# Fitting an antibody to a PepSY domain

An aspartate on one of the target's β-strands was the most distinctive residue of this site: a charged side chain among valines and isoleucines, with an antibody loop hydrogen-bonded to it. The target was a PepSY domain-containing protein from Dysgonomonas, possibly just one domain of it, and the binder was an antibody Fv.

Target sequence: MNKLHISFISMLMTLLLFSCKELTTEGLRQHIKEEITTEVAQINGVKVIDFQMVHEQGNYYNGTLTTKENGEVFVYDVIVTYDGSNYKWEIITE

Starting Fv: VH: EVQLVESGGGLIQPGGSLRLSCAASGFTISKSYMSWVRQAPGKGLEWVSVIFKVGFAYYADSVKGRFTISRDNSKNTLYLQMSSLRAEDTAVYYCARLKNVPFEYWGQGTMVTVSS VL: DIQMTQSPFTLSASVGDRVTITCRASQSIKEILNWYQQKPGKAPKLLIYAANKLGSGVPSRFSGSESGTDFTLTISSLQPEDFATYYCQQALRYPWTFGQGTKVEIK

This is the structural model for those sequences.
């Protein structure tokens, strides 16, 4: 079976939020995991198993998302950017 | 018929450098997650590195900073650049393709011997 | 790092025996646990993925199960071609790690 497509939801989820203080890498990971989990909960048969993230360089972070989709496990790259004020994430599905 | 063929192994002195190649056929390497796994003579399997579709790479602690995984999508070939080699890097090196999570396809391996 | 502890290290068995190999993760890895078979001089071959799903072309005498952080590979009736070394592997967290292997030998 082909992978489930969830990519476009992530592009609309930039967000915005405003934080009173700069996030650590773990704080950022937790926020993004919660956002992805919330979006994925809207899709029948899909749930987040794990999300890992490491700082790559500058504003870029490398994310790895593991999901269970209708009984099968999938792993996706997630591109994350964070400039100290704003972050965004994009799940790469293809 | 997926095939993975490793090459570039050989005998090298400690501190030396070597680049392993893994020629892939039957699938497009840039649409797969690719990994190196090694096995020292008479020992178990040890994961070395993985490269993901957008080029994110991750490494075992024992090789971090010394090995670099990469690929050339136009040649459908995976590489492992090894530097500052040590005796404990002596092993058969396998390249493997992940389909979803498991290492479903493996090459036959190429032997690297690091010895003075 | 997540350590994967296999038991036993070596197992002697006869053709027809039911063989059970266990693997324990040092922390939760969910169902992201794979089993591989390796014969001397050959590359590993996938047997089980996601704890209990059979790999392509794998005989139904092989099965996997999980309970918490304990994982089991079972061969219901050992065949001559099953004498090999078996490895479990977690792929949830970096670094991905293998168990140390269980060699199944002729009794």
């Amino acid at each position: 079976m082909n992978k489930l497509h969830i990519s476009f939801i992530s592009m609309l989820m930039t967000l915005l939020l405003f934080s009173c203080k700069e996030l650590t890498t773990e704080g950022l990971r937790q926020h993004i995991k919660e956002e992805i989990t919330t979006e994925v909960a809207q899709i029948n048969g899909v749930k987040v198993i794990d999300f890992q993230m490491v700082h790559e360089q500058g504003n870029y972070y490398n994310g790895t998302l593991t999901t269970k989709e209708n009984g099968e496990v999938f792993v996706y790259d997630v591109i994350v950017t964070y400039d100290g004020s704003n972050y965004k994430w994009e799940i790469i599905t293809e | 018929e997926v095939q993975l063929v490793e090459s570039g192994g050989g005998l090298i002195q400690p501190g030396g450098s070597l680049r392993l190649s893994c020629a892939a056929s039957g699938f497009t390497i840039s649409k797969s997650y690719m990994s190196w796994v090694r096995q020292a003579p008479g020992k178990g399997l040890e994961w070395v590195s993985v490269i993901f579709k957008v080029g994110f790479a991750y490494y075992a602690d024992s090789v971090k900073g010394r090995f670099t995984i990469s690929r050339d999508n136009s040649k459908n070939t995976l590489y492992l650049q090894m530097s500052s080699l040590r005796a404990e890097d002596t092993a058969v090196y396998y390249c493997a393709r992940l389909k979803n999570v498991p290492f479903e396809y493996w090459g036959q391996g190429t032997m690297v011997t690091v010895s003075s | 790092d997540i350590q994967m502890t296999q038991s036993p290290f070596t197992l002697s068995a006869s053709v027809g025996d039911r063989v059970t190999i266990t693997c324990r993760a040092s922390q939760s890895i969910k169902e992201i646990l794979n089993w591989y078979q390796q014969k001397p001089g050959k590359a590993p071959k996938l047997l089980i993925y996601a704890a209990n799903k059979l790999g392509s072309g794998v005989p139904s005498r092989f099965s996997g199960s999980e309970s918490g952080t304990d994982f089991t590979l079972t061969i219901s009736s050992l065949q001559p071609e099953d004498f090999a070394t078996y490895y479990c592997q977690q792929a949830l967290r970096y670094p991905w790690t293998f168990g140390q292997g269980t060699k199944v030998e002729i009794k």

All structures and changes in binding described here came from computational prediction, and none was measured at the bench. Antibody residues are marked HC (heavy chain) or LC (light chain) and numbered sequentially along each chain. Residues without a prefix belong to the target.

In the starting model, the backbone of HC K53 and HC V54 hydrogen-bonded to that aspartate, D77, with HC F52 and HC F56 packed against it. The light chain covered I49, D50, Q52, K68 and V73. In each round, a script made one or more substitutions in the incumbent, the best design up to that point.

Round 1. LC Y94->D was predicted to be strongly deleterious and was discarded. The tyrosine, in CDR-L3, had hydrogen-bonded to T64, whereas the variant could not be placed on the target with confidence. Aspartate is short and charged, and probably could neither reach as far as the ring nor fill its space.

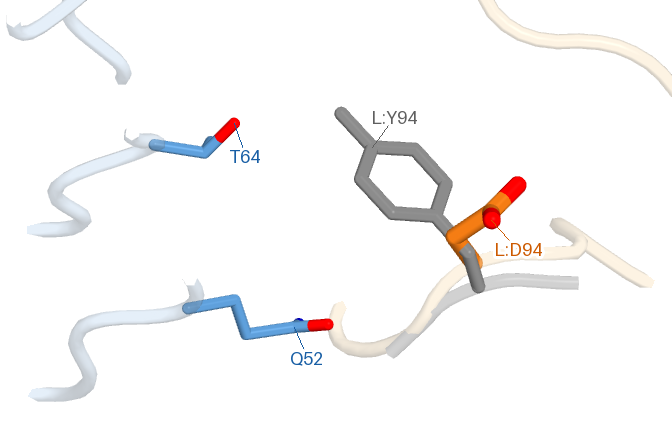
LC Y94->D near Q52 and T64, with the old side chain in gray, the new one in orange and target residues in blue. These views use one predicted model apiece and draw its polar contacts as dashes; the description keeps to bonds found in a majority of the models.

Round 2. With HC N100->M, the modelled interaction became much weaker, and the starting design stayed. This CDR-H3 asparagine had rested against F74. Methionine might seem a natural partner for a phenyl ring, but no reliable complex emerged, and the contacts do not explain why.

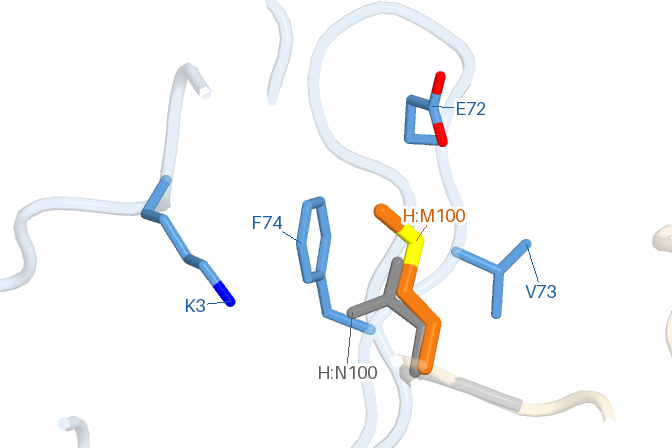
HC N100->M beside E72, V73 and F74.

Round 3. LC Y49->R, a framework substitution, was predicted to be neutral and was not kept. The tyrosine had only grazed E72, while the arginine formed a salt bridge with it. Exposed ion pairs often gain little over the same charges bathed in water, which may have been the case here.

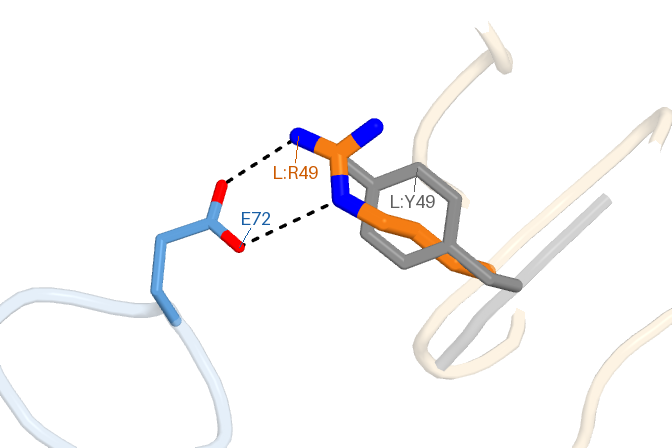
LC Y49->R next to E72.

Round 4. HC Y58->T was predicted to bind far worse and was dropped. The CDR-H2 tyrosine had lain against the target's V54 and hydrogen-bonded to T64, and without it the model found no dependable docking. Threonine keeps a hydroxyl but on a much shorter side chain, suggesting that the ring's reach and surface mattered.

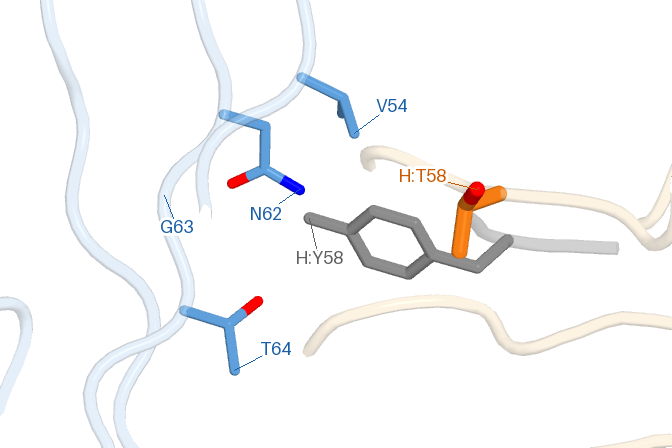
HC Y58->T with target residues V54, N62, G63 and T64.

Round 5. HC V101->L was predicted to be beneficial, and the variant became the incumbent. Valine at this CDR-H3 position had only brushed V73 and V75, whereas leucine packed against V75. Its extra carbon probably closed a gap over this hydrophobic patch.

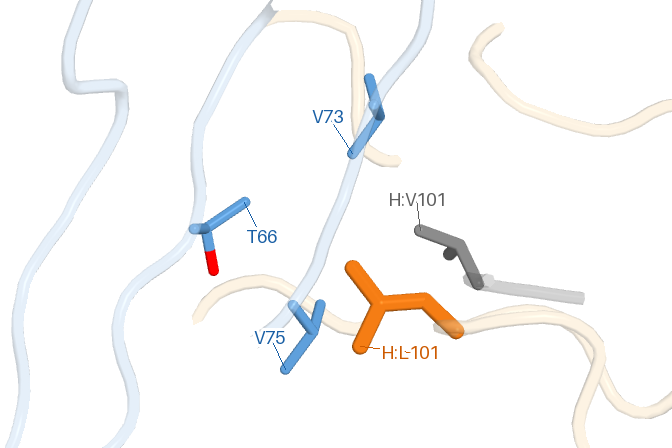
HC V101->L facing T66, V73 and V75.

Round 6. HC F52->L, HC Y58->W and HC L101->T together made the modelled interaction far weaker, so none was kept. The original residues had covered T64, V75, D77 and the target's V54, a broad stretch of the sheet. The variant gave no trustworthy complex, and this round alone could not apportion the blame.

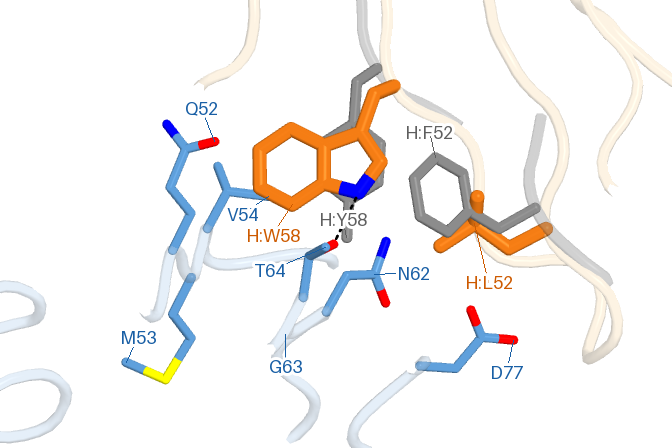
HC Y58->W and HC F52->L with target residues Q52, V54, N62, T64 and D77.

Round 7. HC F52->L on its own was predicted to bind worse, leaving the incumbent in place. The CDR-H2 phenylalanine had spanned T64, V75 and D77, but leucine touched only D77. HC Y33 traded its hydrogen bond to the V75 backbone for one to D77, and HC L101 slid from V75 to V73. The flat ring may have helped to seat its neighbours.

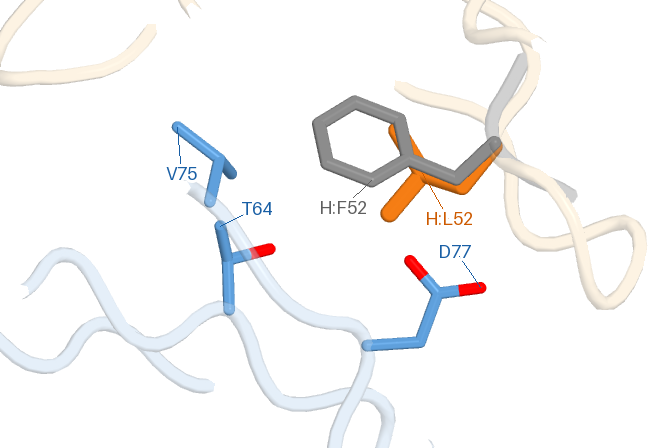
HC F52->L over T64, V75 and D77.

Round 8. HC Y58->W alone was predicted to be deleterious and was set aside. Tryptophan kept the contact with the target's V54 and added Q52 and N62. However, the tyrosine's hydrogen bond to T64 disappeared, as did the one from LC Y94. In this background, the wider ring apparently did not make up for what it disturbed.

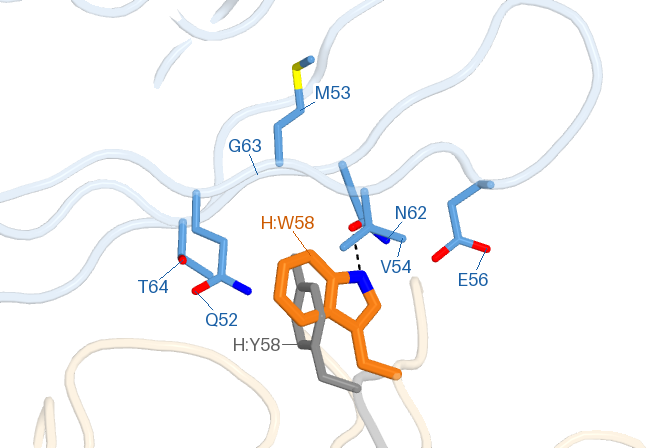
HC Y58->W among target residues Q52, V54, N62 and T64.

Round 9. HC F56->W weakened the modelled interaction greatly and was rejected. In the incumbent, this CDR-H2 phenylalanine had nestled against N62, D77 and I79. No convincing bound arrangement was found with tryptophan, whose fused rings may have been the wrong shape for that space.

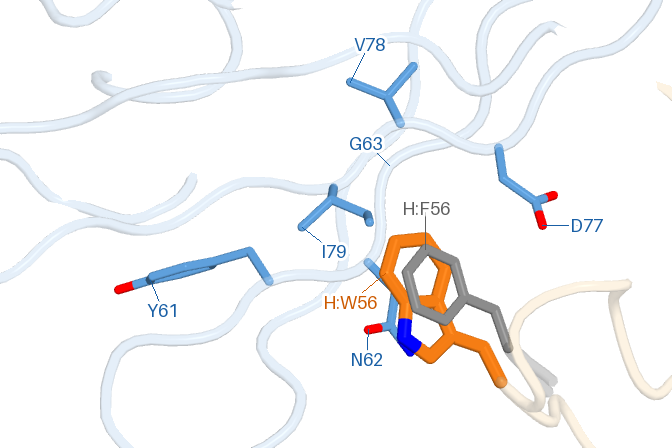
HC F56->W near N62, D77, V78 and I79.

Round 10. LC E31->G was predicted to bind worse, and the glutamate stayed. It had formed a salt bridge from CDR-L1 to K68, while glycine made no lasting contact. LC K30 gained a hydrogen bond to the I49 backbone but also came close to the like-charged K33. The lost ion pair and a looser loop could both have contributed.

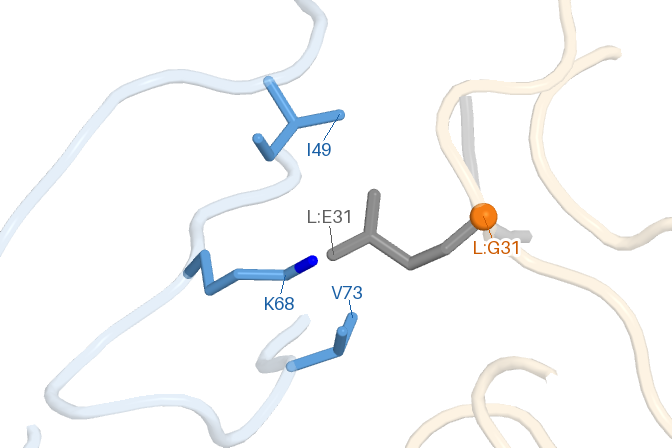
LC E31->G with I49, K68 and V73.

Round 11. The combination of HC F52->W, HC N100->Y and HC L101->N was predicted to be strongly deleterious and went no further. The replaced residues had packed against T64, F74, V75 and D77, and the variant could not be docked reliably. Crowding by larger rings and a polar amide facing V75 were both plausible causes, but they could not be separated.

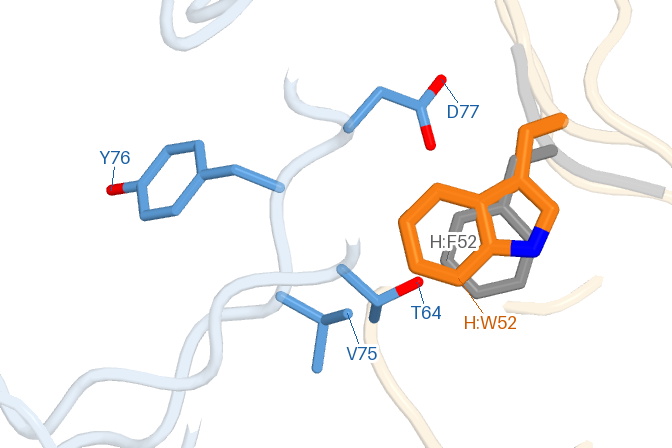
HC F52->W beside T64, V75, Y76 and D77.

Round 12. With HC Y58->W, LC K30->D and LC I32->L, the modelled interaction grew stronger, and all three entered the incumbent. Tryptophan spread over Q52, M53, the target's V54, N62 and G63, and hydrogen-bonded to N62. LC D30 only skimmed I49, where lysine had packed, and LC L32 kept the contact with V73. HC Y33 gained hydrogen bonds to D77, while LC Y94 lost its bond to T64. Since the same tryptophan had fared worse alone in round 8, the gain apparently needed one or both CDR-L1 substitutions, perhaps through a shift in how the Fv sat.

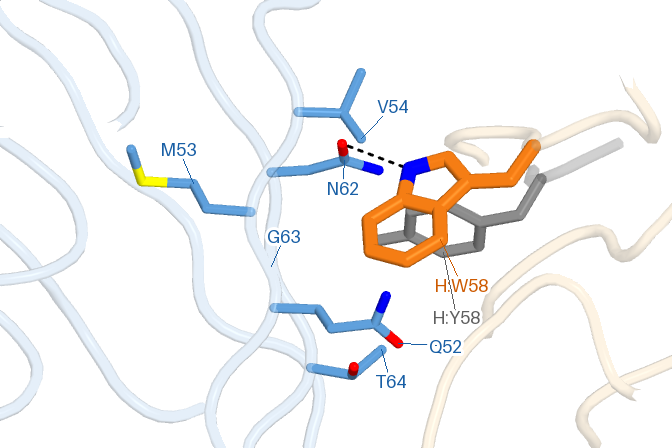
HC Y58->W against the target's Q52, M53, V54, N62, G63 and T64.

Round 13. HC F52->G, HC N100->Y and LC E31->S were together predicted to bind worse and were not adopted. Glycine gave up the packing on T64 and hardly reached D77, and serine lost the salt bridge to K68. Tyrosine lay against F74, as asparagine had. The losses echoed rounds 7 and 10, though no single substitution could be held responsible.

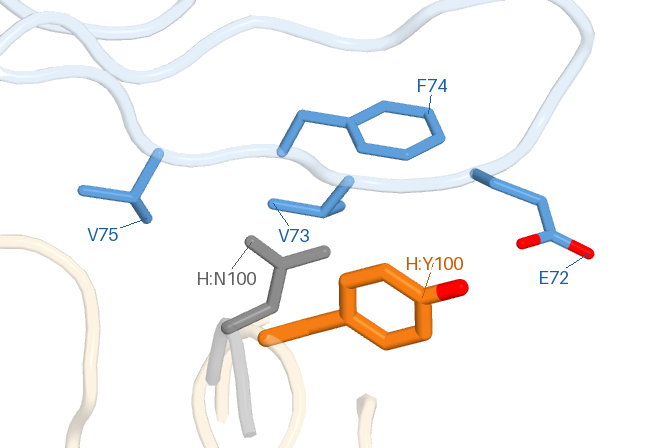
HC N100->Y alongside E72, V73, F74 and V75.

Round 14. HC F56->Y was predicted to be strongly beneficial and was carried forward. In the incumbent, the phenylalanine had touched E56 and N62. Tyrosine packed against N62, G63 and D77 and hydrogen-bonded to the backbone of G63 and V78, while HC F52 regained contact with D77. A hydroxyl can both donate and accept hydrogen bonds, and it probably pinned the ring to the target's main chain without the bulk of the tryptophan in round 9.

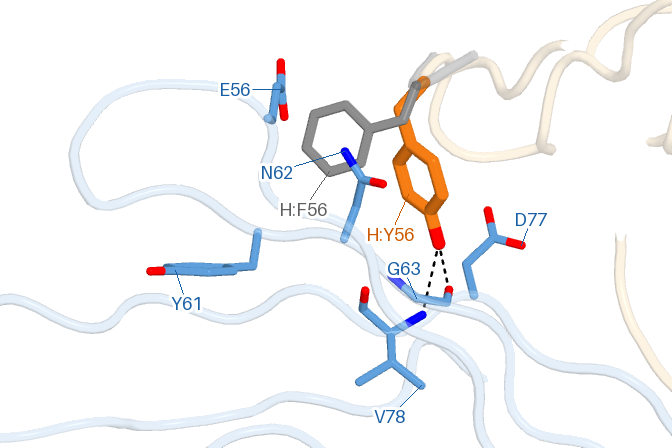
HC F56->Y with E56, N62, G63, D77 and V78.

Round 15. HC V54->T, HC Y56->F and HC W58->Y made the modelled interaction much weaker, and the incumbent held. Threonine added a hydrogen bond to D77 but lost valine's packing on I79 and I92. HC F56 kept only N62, without the bonds to G63 and V78, and HC Y58 covered less of the sheet than tryptophan had. Undoing round 14 likely explained much of the drop, although the other substitutions may have added to it.

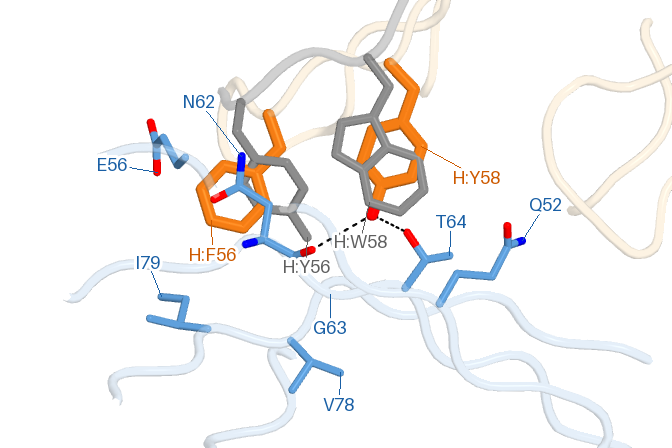
HC W58->Y and HC Y56->F near Q52, N62, G63, T64 and V78.

Round 16. LC D30->L, LC R93->S and LC Y94->L were predicted to be highly deleterious as a set and were discarded. The aspartate had scarcely met I49, but the arginine had paired with D50 and packed on Q52, despite lying near the like-charged R29. The tyrosine had leaned on T64, with its backbone bonded to Q52. No credible complex remained, plausibly because CDR-L3 had lost its hold, though the substitutions were tested only together.

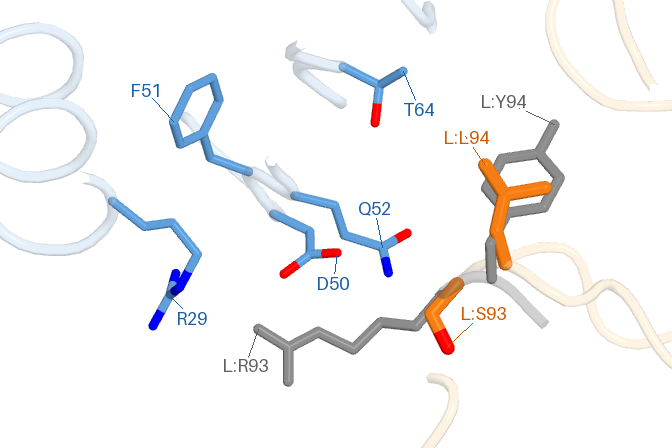
LC R93->S and LC Y94->L with R29, D50, Q52 and T64.

Round 17. HC Y33->R was predicted to be neutral, so the tyrosine stayed. From CDR-H1 it had packed on V75 and D77 and hydrogen-bonded to both. Arginine kept only the packing on V75 and formed no salt bridge with D77. HC N100 picked up a hydrogen bond to the V75 backbone, which may have offset the losses.

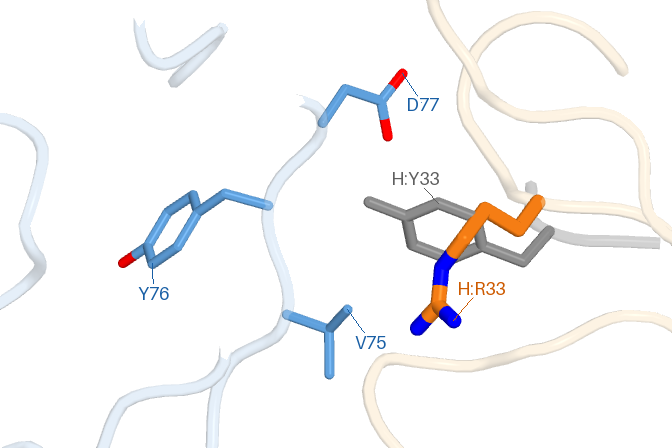
HC Y33->R next to V75, Y76 and D77.

The best design overall came from round 14. It carried HC F56->Y, HC Y58->W, HC V101->L, LC K30->D and LC I32->L, had a confidently modelled interface, and was predicted to bind far better than the starting Fv.

Final Fv: VH: EVQLVESGGGLIQPGGSLRLSCAASGFTISKSYMSWVRQAPGKGLEWVSVIFKVGYAWYADSVKGRFTISRDNSKNTLYLQMSSLRAEDTAVYYCARLKNLPFEYWGQGTMVTVSS VL: DIQMTQSPFTLSASVGDRVTITCRASQSIDELLNWYQQKPGKAPKLLIYAANKLGSGVPSRFSGSESGTDFTLTISSLQPEDFATYYCQQALRYPWTFGQGTKVEIK

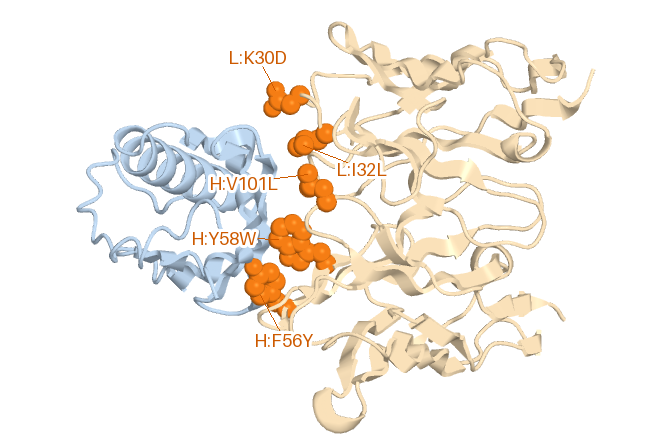
The final complex, with the target in pale blue, the binder in pale orange and the side chains that differ from the start as orange spheres.

For this target, the predictions favored an aromatic CDR-H2 laid across the sheet, with its backbone hydrogen-bonded to D77. The clearest preference was for tyrosine at HC 56, bonding to the main chain of G63 and V78. HC 52 did best as phenylalanine, over T64 and D77. HC 58 needed a large ring against the target's V54, with tryptophan favored only in company with LC D30 and LC L32. On the V73 and V75 patch, leucine at HC 101 was preferred to valine.

In the light chain, the models favored a glutamate at LC 31 paired with K68 and a tyrosine at LC 94 against T64. LC R93, paired with D50, also seemed worth keeping, though it was never changed alone.

The predictions argued against shrinking the rings at HC 52, HC 58 or LC 94, and against tryptophan at HC 56 or methionine at HC 100. Arginines placed near E72 or D77 brought no predicted gain. What the modelled site rewarded most was a ring of the right size, carrying a polar group that could reach the target's backbone.